# Designing a nanobody against the ICEBs1 excisionase: a review of the mutations

## The site and its chemical problem

The target is the ICEBs1 excisionase from Bacillota, a small protein. The binder is a nanobody of 120 residues. The site mixes demands: acidic Asp12 and Glu15 lie close to greasy Ile16 and Leu17, while a second helix offers Phe52, Gln53 and Tyr57 beside basic Arg50. A binder must answer charge with charge, fill the nonpolar ground, and satisfy exposed backbone, all at once.

Structures and outcomes alike are computed here, not measured, so real binding effects could differ from these model predictions.

Target sequence: MQINVSYITANDIMEILGVGRSKAYEIVRVMNEELENAGYNIIKGKVPVRYFQKKYYGCEMKME

Starting binder sequence: QVQLVETGGGLVQAGGSLRLSCAASGNISSIRNMGWFRQAPGKQRELVAAILAKRIAVYADSVKGRFTISRDNTKGSVYLQMNSLKPEDTAVYYCAADTIYNPRRRTTYWGRGTQVTVSS

Folding the sequences together gives this model.
Amino acid sequence: MQINVSYITANDIMEILGVGRSKAYEIVRVMNEELENAGYNIIKGKVPVRYFQKKYYGCEMKME
Amino acid sequence: QVQLVETGGGLVQAGGSLRLSCAASGNISSIRNMGWFRQAPGKQRELVAAILAKRIAVYADSVKGRFTISRDNTKGSVYLQMNSLKPEDTAVYYCAADTIYNPRRRTTYWGRGTQVTVSS
């Protein structure tokens, strides 16, 4: 059963990208800074799945 | 190594449905994410839907509410149920899987693709 999730956590990012906890928290922090600077409200420790999808699967799935 | 084989493409009238299947073989335990991309003639390959971390579904805005992705993690299979098809959905649909053994090196495996054609 797939979960329909609006937000993902640093733990999710660890699993998705295969990165360590420290890097995953950094990724969350940077994305939330970008969103906050763009005028969006943020939730600490989480990022919107849609924003993550845009950054990692909209442009970045071309890597070989 | 991972091999991906897509099935289920074909010709369908607008408003119709198709179900795509992708079978993975080889080192399927190494797969972190699986999904579907599509490429129409003259356009760039684009994400349709993916299952991230074996459990988190994401969708392109153009297919939300019409397409549903699911994954059988024990078989390494991923499925795309496509309902309410439109001529704009016409494309070659590719199954993709990625593994990340090292954050600096990503490996993405692609199937050969399956043609989906939606007639008006």

In the starting model, CDR2 of the binder does much of the work. Its Leu52 sits against the target's Ile16, Phe52 and Tyr57, Arg55 forms salt bridges with Asp12 and Glu15, and Val58 rests on Val49 and Gln53. From CDR1, the Arg32 and Asn33 side chains hydrogen-bond to the backbone of Glu15 and Ile16. CDR3 adds Ile100 against Leu17. Each variant below was compared with the working design, meaning the best one so far.

## Leu52Gly/Ala53Leu

Introducing Leu52Gly/Ala53Leu into the binder was predicted to lower its affinity for the target by a large margin, so the working design stayed as it was. Both residues are in CDR2. Leu52 had covered the target's Ile16, Phe52 and Tyr57, and Ala53 had touched Glu15 and Ile16. The variant had no reliably modelled pose. Glycine has no side chain to fill the nonpolar patch, which may have contributed, but the two mutations were not separated.

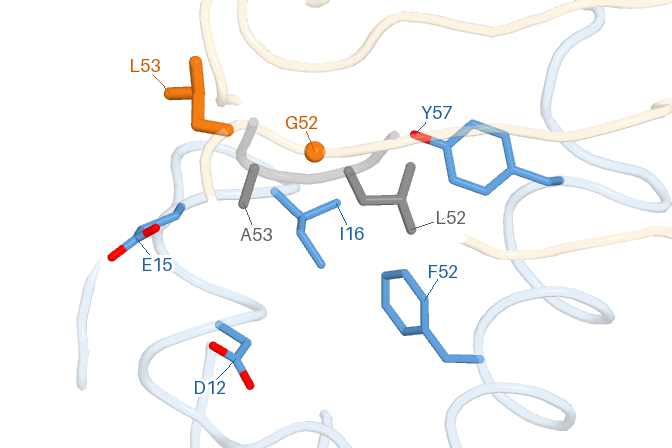
Leu52Gly/Ala53Leu laid onto the earlier design's pose, with the old side chains gray, the new ones orange, and the target's Asp12, Glu15, Ile16, Phe52 and Tyr57 blue. Only one of the repeated predictions is pictured each time, with dashes for its possible hydrogen bonds; the description keeps to bonds found in a majority of the models.

## Asp98Glu/Ile100Tyr

With Asp98Glu/Ile100Tyr made, the binder was predicted to grip the target more tightly than the working design did, and both CDR3 mutations were carried forward. Residue 98 made only slight contacts before and after. At 100, isoleucine had rested on Leu17; tyrosine covered Leu17 and Gly18, and its side chain hydrogen-bonded to the backbone of Ile16 and Leu17. Tyrosine's mix of aromatic surface and polarity plausibly suits this stretch, though the pair was tested only together.

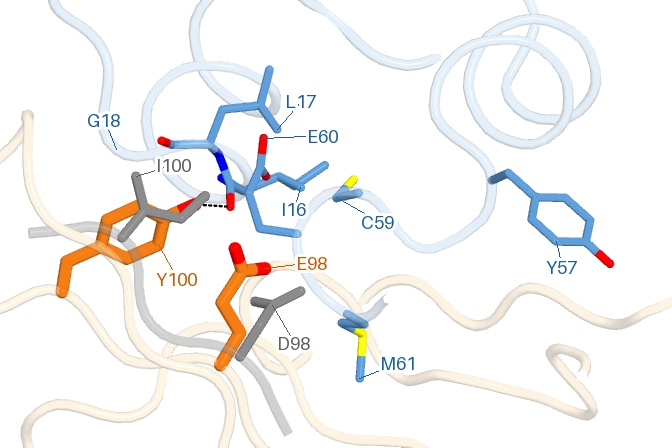
Asp98Glu/Ile100Tyr near the target's Ile16, Leu17, Gly18, Tyr57, Cys59, Glu60 and Met61.

## Gly35Lys

Gly35Lys was predicted to render the binder far less potent at binding the target than the working design, which was kept. Gly35, in CDR1, had no steady contact with the target, so no direct interaction was there to lose. Even so, the model found no dependable pose for the variant. A long, charged side chain replacing a bare hydrogen may have disturbed the binder itself, but the contacts cannot confirm that.

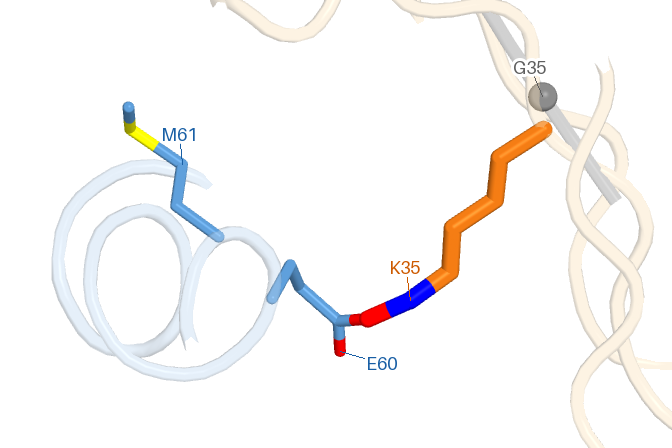
Gly35Lys near the target's Glu60 and Met61.

## Leu52Ile/Arg55Tyr

Predicted affinity for the target after Leu52Ile/Arg55Tyr: greatly reduced. The working design was retained. In CDR2, Leu52 had been lying on the target's Ile16 and Phe52. Arg55 had made salt bridges to Asp12 and Glu15, plus a backbone-to-backbone hydrogen bond with Ile3. No trustworthy pose emerged for the variant. Tyrosine cannot supply arginine's positive charge to the two acids, a likely part of the loss, yet the leucine change came with it and its share is unknown.

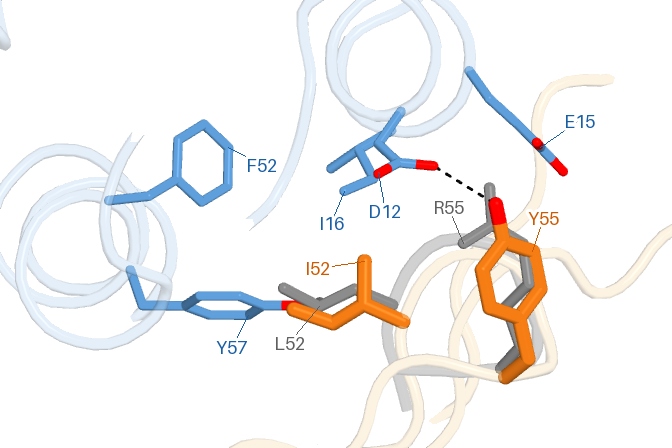
Leu52Ile/Arg55Tyr near the target's Asp12, Glu15, Ile16, Phe52 and Tyr57.

## Ala53Leu/Arg106His

Logged Ala53Leu/Arg106His, with affinity for the target predicted to worsen sharply; neither mutation was kept. Ala53, in CDR2, had sat against Glu15. Arg106, in CDR3, had only grazed Leu17 and Glu60. The variant's placement could not be modelled with confidence. Leucine may be too large for the space alanine occupied beside Glu15, but the histidine change was made at the same time, so the cause stays open.

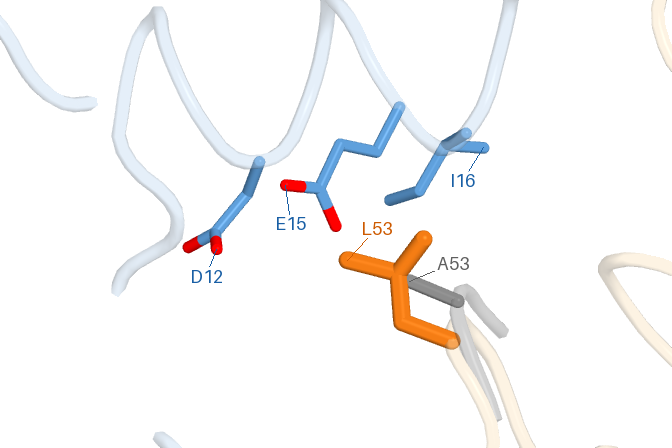
The Ala53Leu mutation near the target's Asp12, Glu15 and Ile16.

## Ile56Val/Arg106Lys

Given Ile56Val/Arg106Lys, the binder was predicted to bind the target worse, and the working design did not change. In CDR2, Ile56 had reached Ile8 and Asp12; the shorter valine met Val5 and Ile8 instead. In CDR3, Lys106 kept a light touch on Glu60 but lost the one on Leu17. Asn33 gained a hydrogen bond to Tyr57, which evidently did not compensate. The smaller nonpolar side chain at 56 may fill its spot less well, though the pairing leaves this unproven.

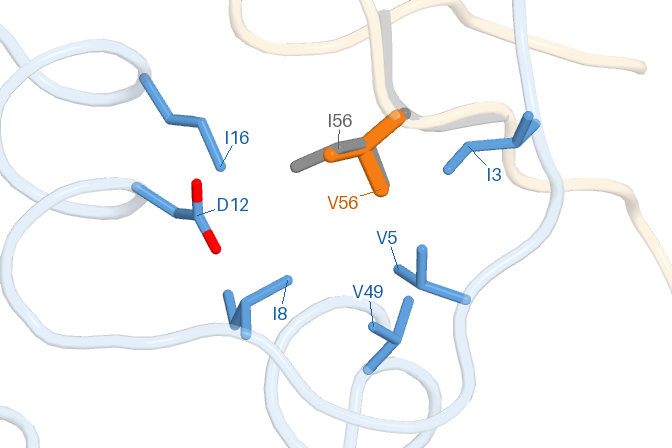
The Ile56Val mutation near the target's Ile3, Val5, Ile8, Asp12, Ile16 and Val49.

## Leu52Tyr

Introducing Leu52Tyr into the binder was predicted to lower its affinity for the target severely, so leucine was kept. This was a single mutation, so the effect belongs to position 52 alone. Leucine had been packed against the target's Ile16 and Phe52, and with tyrosine the model gave no dependable pose. Tyrosine is bulkier and carries a polar hydroxyl, either of which could fit poorly in a nonpolar spot sized for leucine.

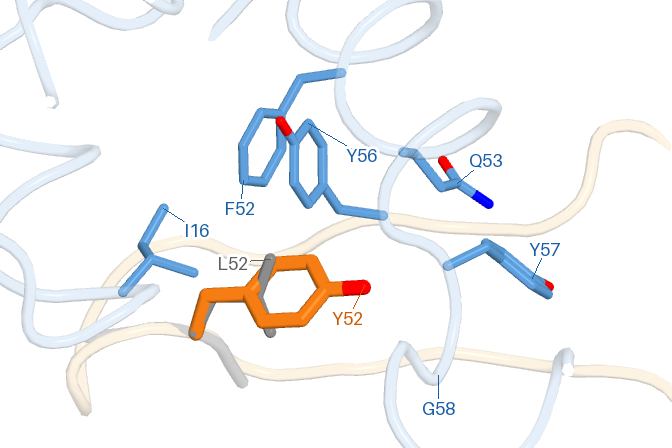
Leu52Tyr near the target's Ile16, Phe52, Gln53, Tyr56, Tyr57 and Gly58.

## Val58Tyr

Once Val58Tyr was made, the binder was predicted to grip the target much more loosely than the working design did, and valine remained. Val58, near the end of CDR2, had rested on Gln53 of the target's second helix. The variant had no well-defined modelled pose. The likeliest reason is size: a large aromatic ring needs far more room than valine's compact side chain.

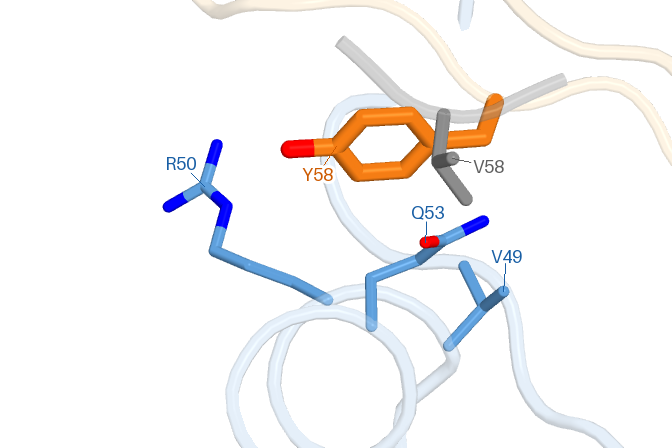
Val58Tyr near the target's Val49, Arg50 and Gln53.

## Asn33Asp

Asn33Asp was predicted to render the binder far less potent at binding the target than the working design, which went on unaltered. The Asn33 side chain, in CDR1, had hydrogen-bonded to the backbone of Ile16 and packed against that residue. With aspartate, confidence in the pose was lost. The two side chains are nearly the same size, so charge is the natural suspect: aspartate brings a negative charge into a neighborhood that already includes the target's Glu15.

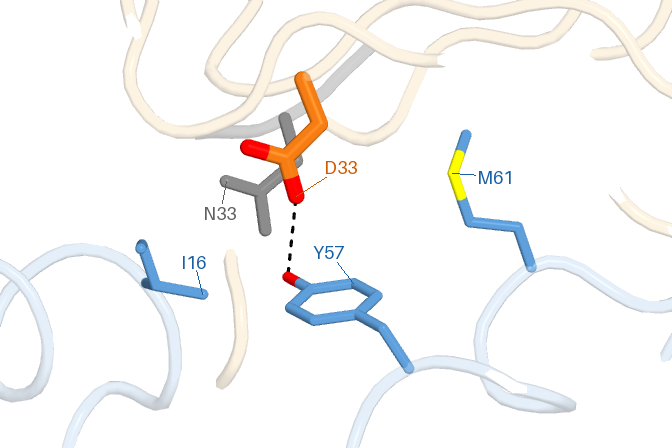
Asn33Asp near the target's Ile16, Tyr57 and Met61.

## Ala50Trp

Predicted affinity for the target after Ala50Trp: strongly reduced. Alanine stayed in place. Ala50, at the start of CDR2, had no steady contact with the target, and the variant had no pose the model could support. Tryptophan is the largest side chain and alanine one of the smallest, so crowding is a reasonable guess, but the contacts do not show what was disrupted.

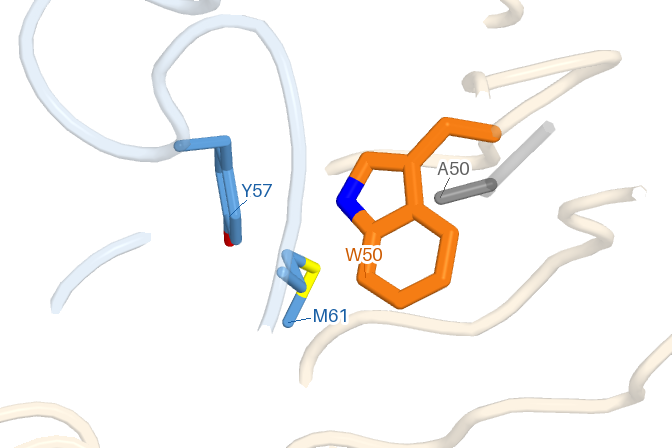
Ala50Trp near the target's Tyr57 and Met61.

## Arg55Asp/Arg106Gln

Logged Arg55Asp/Arg106Gln, with affinity for the target predicted to worsen greatly; both arginines were retained. Arg55 had paired with Asp12 and Glu15 and shared a backbone-to-backbone hydrogen bond with Ile3, whereas Arg106 only brushed Leu17 and Glu60. The variant could not be placed reliably. Aspartate would set a negative charge against two others, probably a serious handicap, although the change at 106 was not tested apart from it.

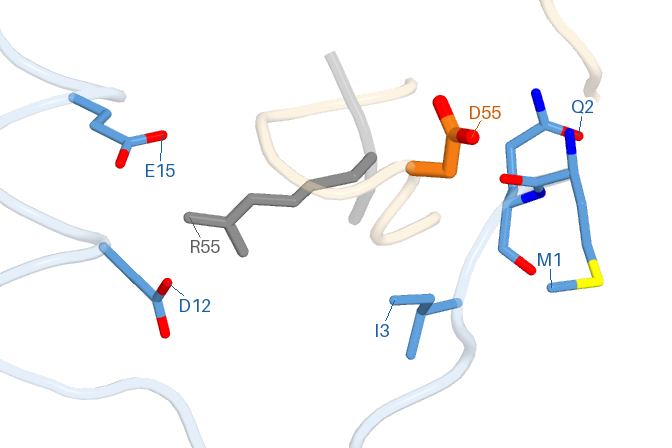
The Arg55Asp mutation laid onto the earlier design's pose, near the target's Met1, Gln2, Ile3, Asp12 and Glu15.

## Leu52Trp/Arg55Glu

Given Leu52Trp/Arg55Glu, the binder was predicted to bind the target far worse, and the working design held. Leu52 had covered the target's Ile16 and Phe52, while Arg55 had bridged Asp12 and Glu15. Neither replacement had a confidently modelled position. Glutamate at 55 would be expected to repel those acids, and tryptophan is much larger than leucine; the combined result cannot say which mattered more.

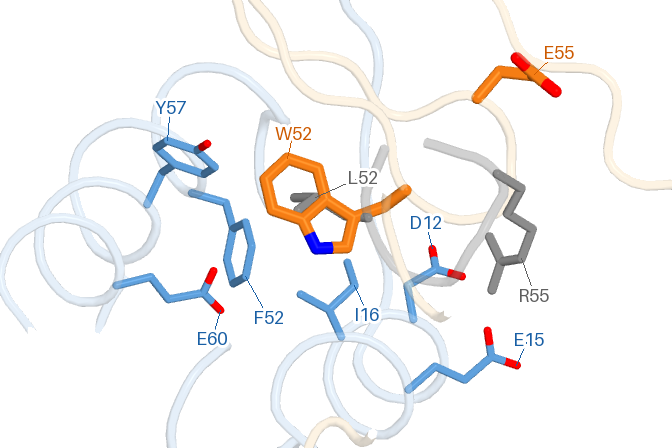
Leu52Trp/Arg55Glu near the target's Asp12, Glu15, Ile16, Phe52, Tyr57 and Glu60.

## Val58Ile

Introducing Val58Ile into the binder was predicted to raise its affinity for the target, and isoleucine was carried forward. Valine had met only Gln53; isoleucine met Gln53 and Tyr57. The pose shifted, and contacts were lost elsewhere: Phe37 with Met61, Ile51 with Gln2, and a hydrogen bond from the Arg71 backbone to Gln2. One extra carbon of nonpolar reach toward Tyr57 may account for the gain, without the bulk of the tyrosine tried earlier.

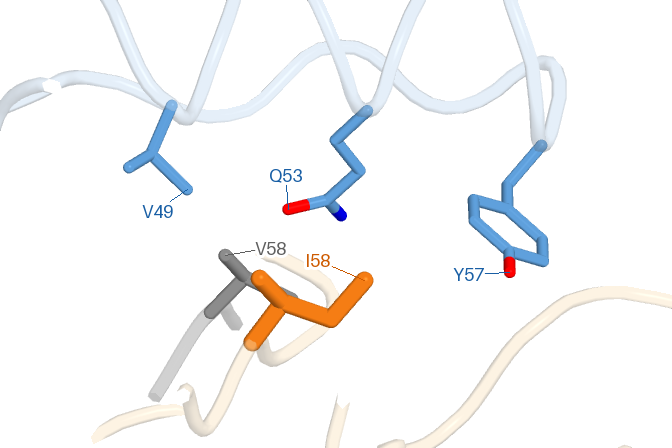
Val58Ile near the target's Val49, Gln53 and Tyr57.

## Tyr100Phe

Once Tyr100Phe was made, the binder was predicted to grip the target about as tightly as the working design did, so tyrosine was left in place. In CDR3, Tyr100 had been lying against Leu17, and phenylalanine covered Ile16 and Leu17. The two differ only by a hydroxyl, which suggests that the aromatic ring matters more here than the polar group.

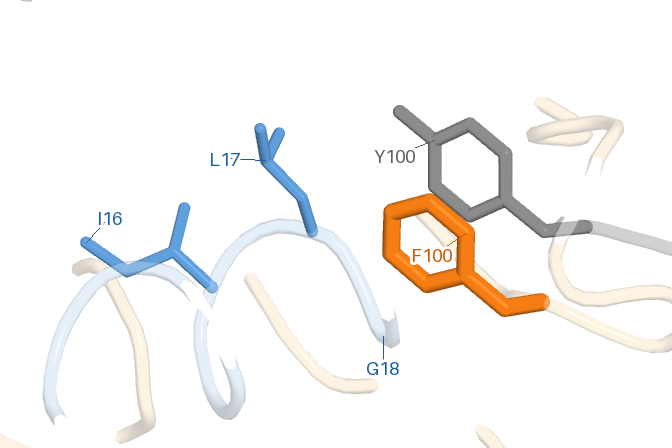
Tyr100Phe near the target's Ile16, Leu17 and Gly18.

## Glu98Met

Glu98Met was predicted to render the binder far less potent at binding the target than the working design, which kept its glutamate. Glu98, in CDR3, had by now formed a hydrogen bond to Tyr57 and packed against it. Methionine turned to Met61 instead, and the pose shifted. Arg32 lost its hydrogen bond to the Glu15 backbone and its contact with Gly18, and Leu47 lost Gln53. A new backbone-to-backbone hydrogen bond between Tyr101 and Ile16 did not offset this. Methionine's nonpolar side chain cannot replace glutamate's hydrogen bond to Tyr57, a probable factor.

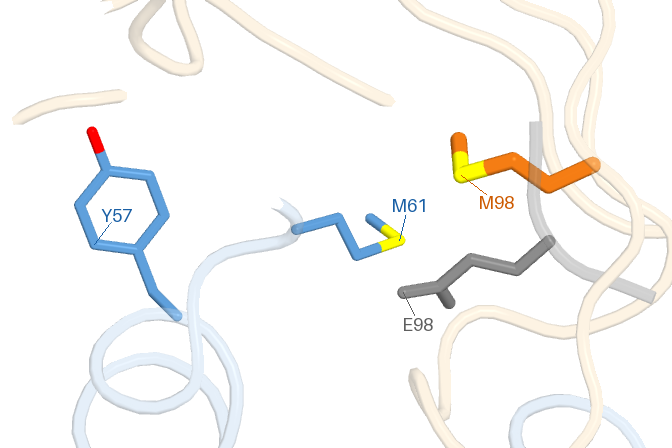
Glu98Met near the target's Tyr57 and Met61.

## Arg104Gly

Predicted affinity for the target after Arg104Gly: improved. Glycine was carried forward. Arg104, in CDR3, had no steady contact with the target, while Gly104 lightly touched Leu17, Gly18 and Val19. Removing a long, charged side chain may let the loop sit more comfortably beside this largely nonpolar stretch, but contacts this slight explain the gain only in part.

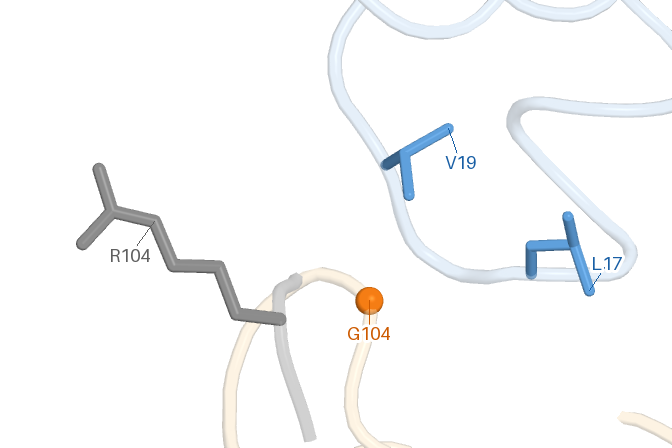
Arg104Gly near the target's Leu17 and Val19.

## Tyr59Pro

Logged Tyr59Pro, with affinity for the target predicted to worsen markedly; tyrosine was kept. At the end of CDR2, the backbone of Tyr59 had hydrogen-bonded to Gln53, whereas that of Pro59 bonded to Arg50. Around it, Leu47 and Ile58 lost Tyr57, while Phe37 gained Met61 and Ile58 gained Val49. Proline's rigid ring restricts the backbone, which may be why this edge of the interface rearranged.

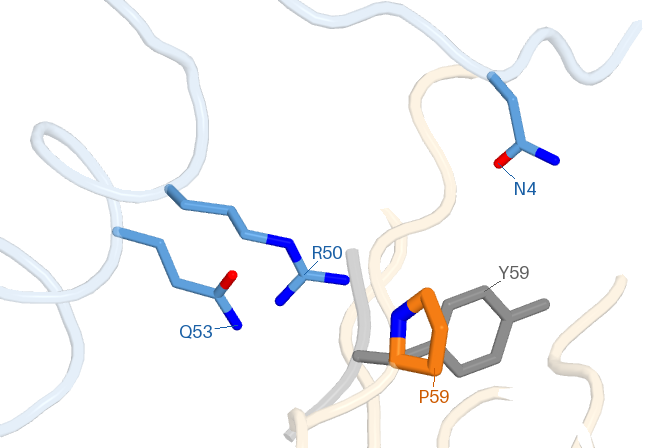
Tyr59Pro near the target's Asn4, Arg50 and Gln53.

## The final design

The best design overall carries Asp98Glu, Ile100Tyr, Val58Ile and Arg104Gly. It was predicted to bind far better than the starting binder, with moderate confidence in its modelled interface.

Final binder sequence: QVQLVETGGGLVQAGGSLRLSCAASGNISSIRNMGWFRQAPGKQRELVAAILAKRIAIYADSVKGRFTISRDNTKGSVYLQMNSLKPEDTAVYYCAAETYYNPGRRTTYWGRGTQVTVSS

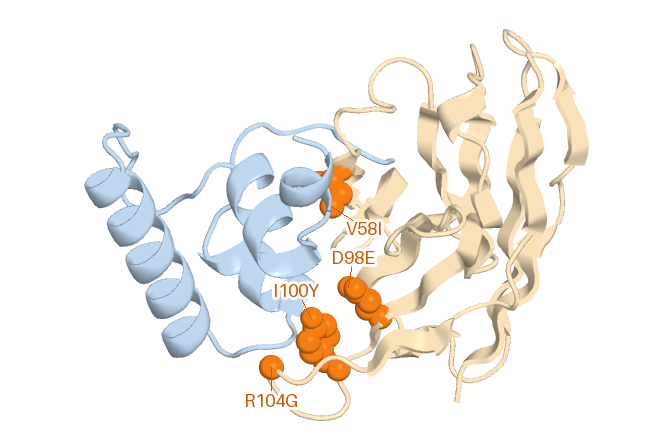
The whole final complex, with the target pale blue, the binder pale orange, and the side chains that differ from the start shown as orange spheres.

## What this target wants from a binder

The predictions favor a CDR2 that matches the site closely. At 52, they favor leucine against the target's Ile16 and Phe52: tyrosine alone was costly, and glycine, isoleucine and tryptophan failed in company with other mutations. At 58, a mid-sized nonpolar side chain is preferred, with isoleucine ahead of valine and tyrosine too much. At 55, keeping arginine opposite Asp12 and Glu15 is the sensible course; tyrosine, aspartate and glutamate all fared badly there, though never alone. Small alanine at 53 and isoleucine at 56 also look worth keeping, with the same reservation.

In CDR1, neutral asparagine at 33 is favored for its hydrogen bond to the Ile16 backbone. In CDR3, an aromatic ring at 100 suits Leu17, with or without the hydroxyl, and glutamate at 98 is favored over methionine for its link to Tyr57. Glycine is preferred to arginine at 104.

What to avoid, on these predictions, is negative charge near Asp12 and Glu15, proline at 59, and large side chains at 35 and 50, even though those last two positions make no steady contact with the target. Substitutions at 106 were always paired with others, so their own effect remains unknown.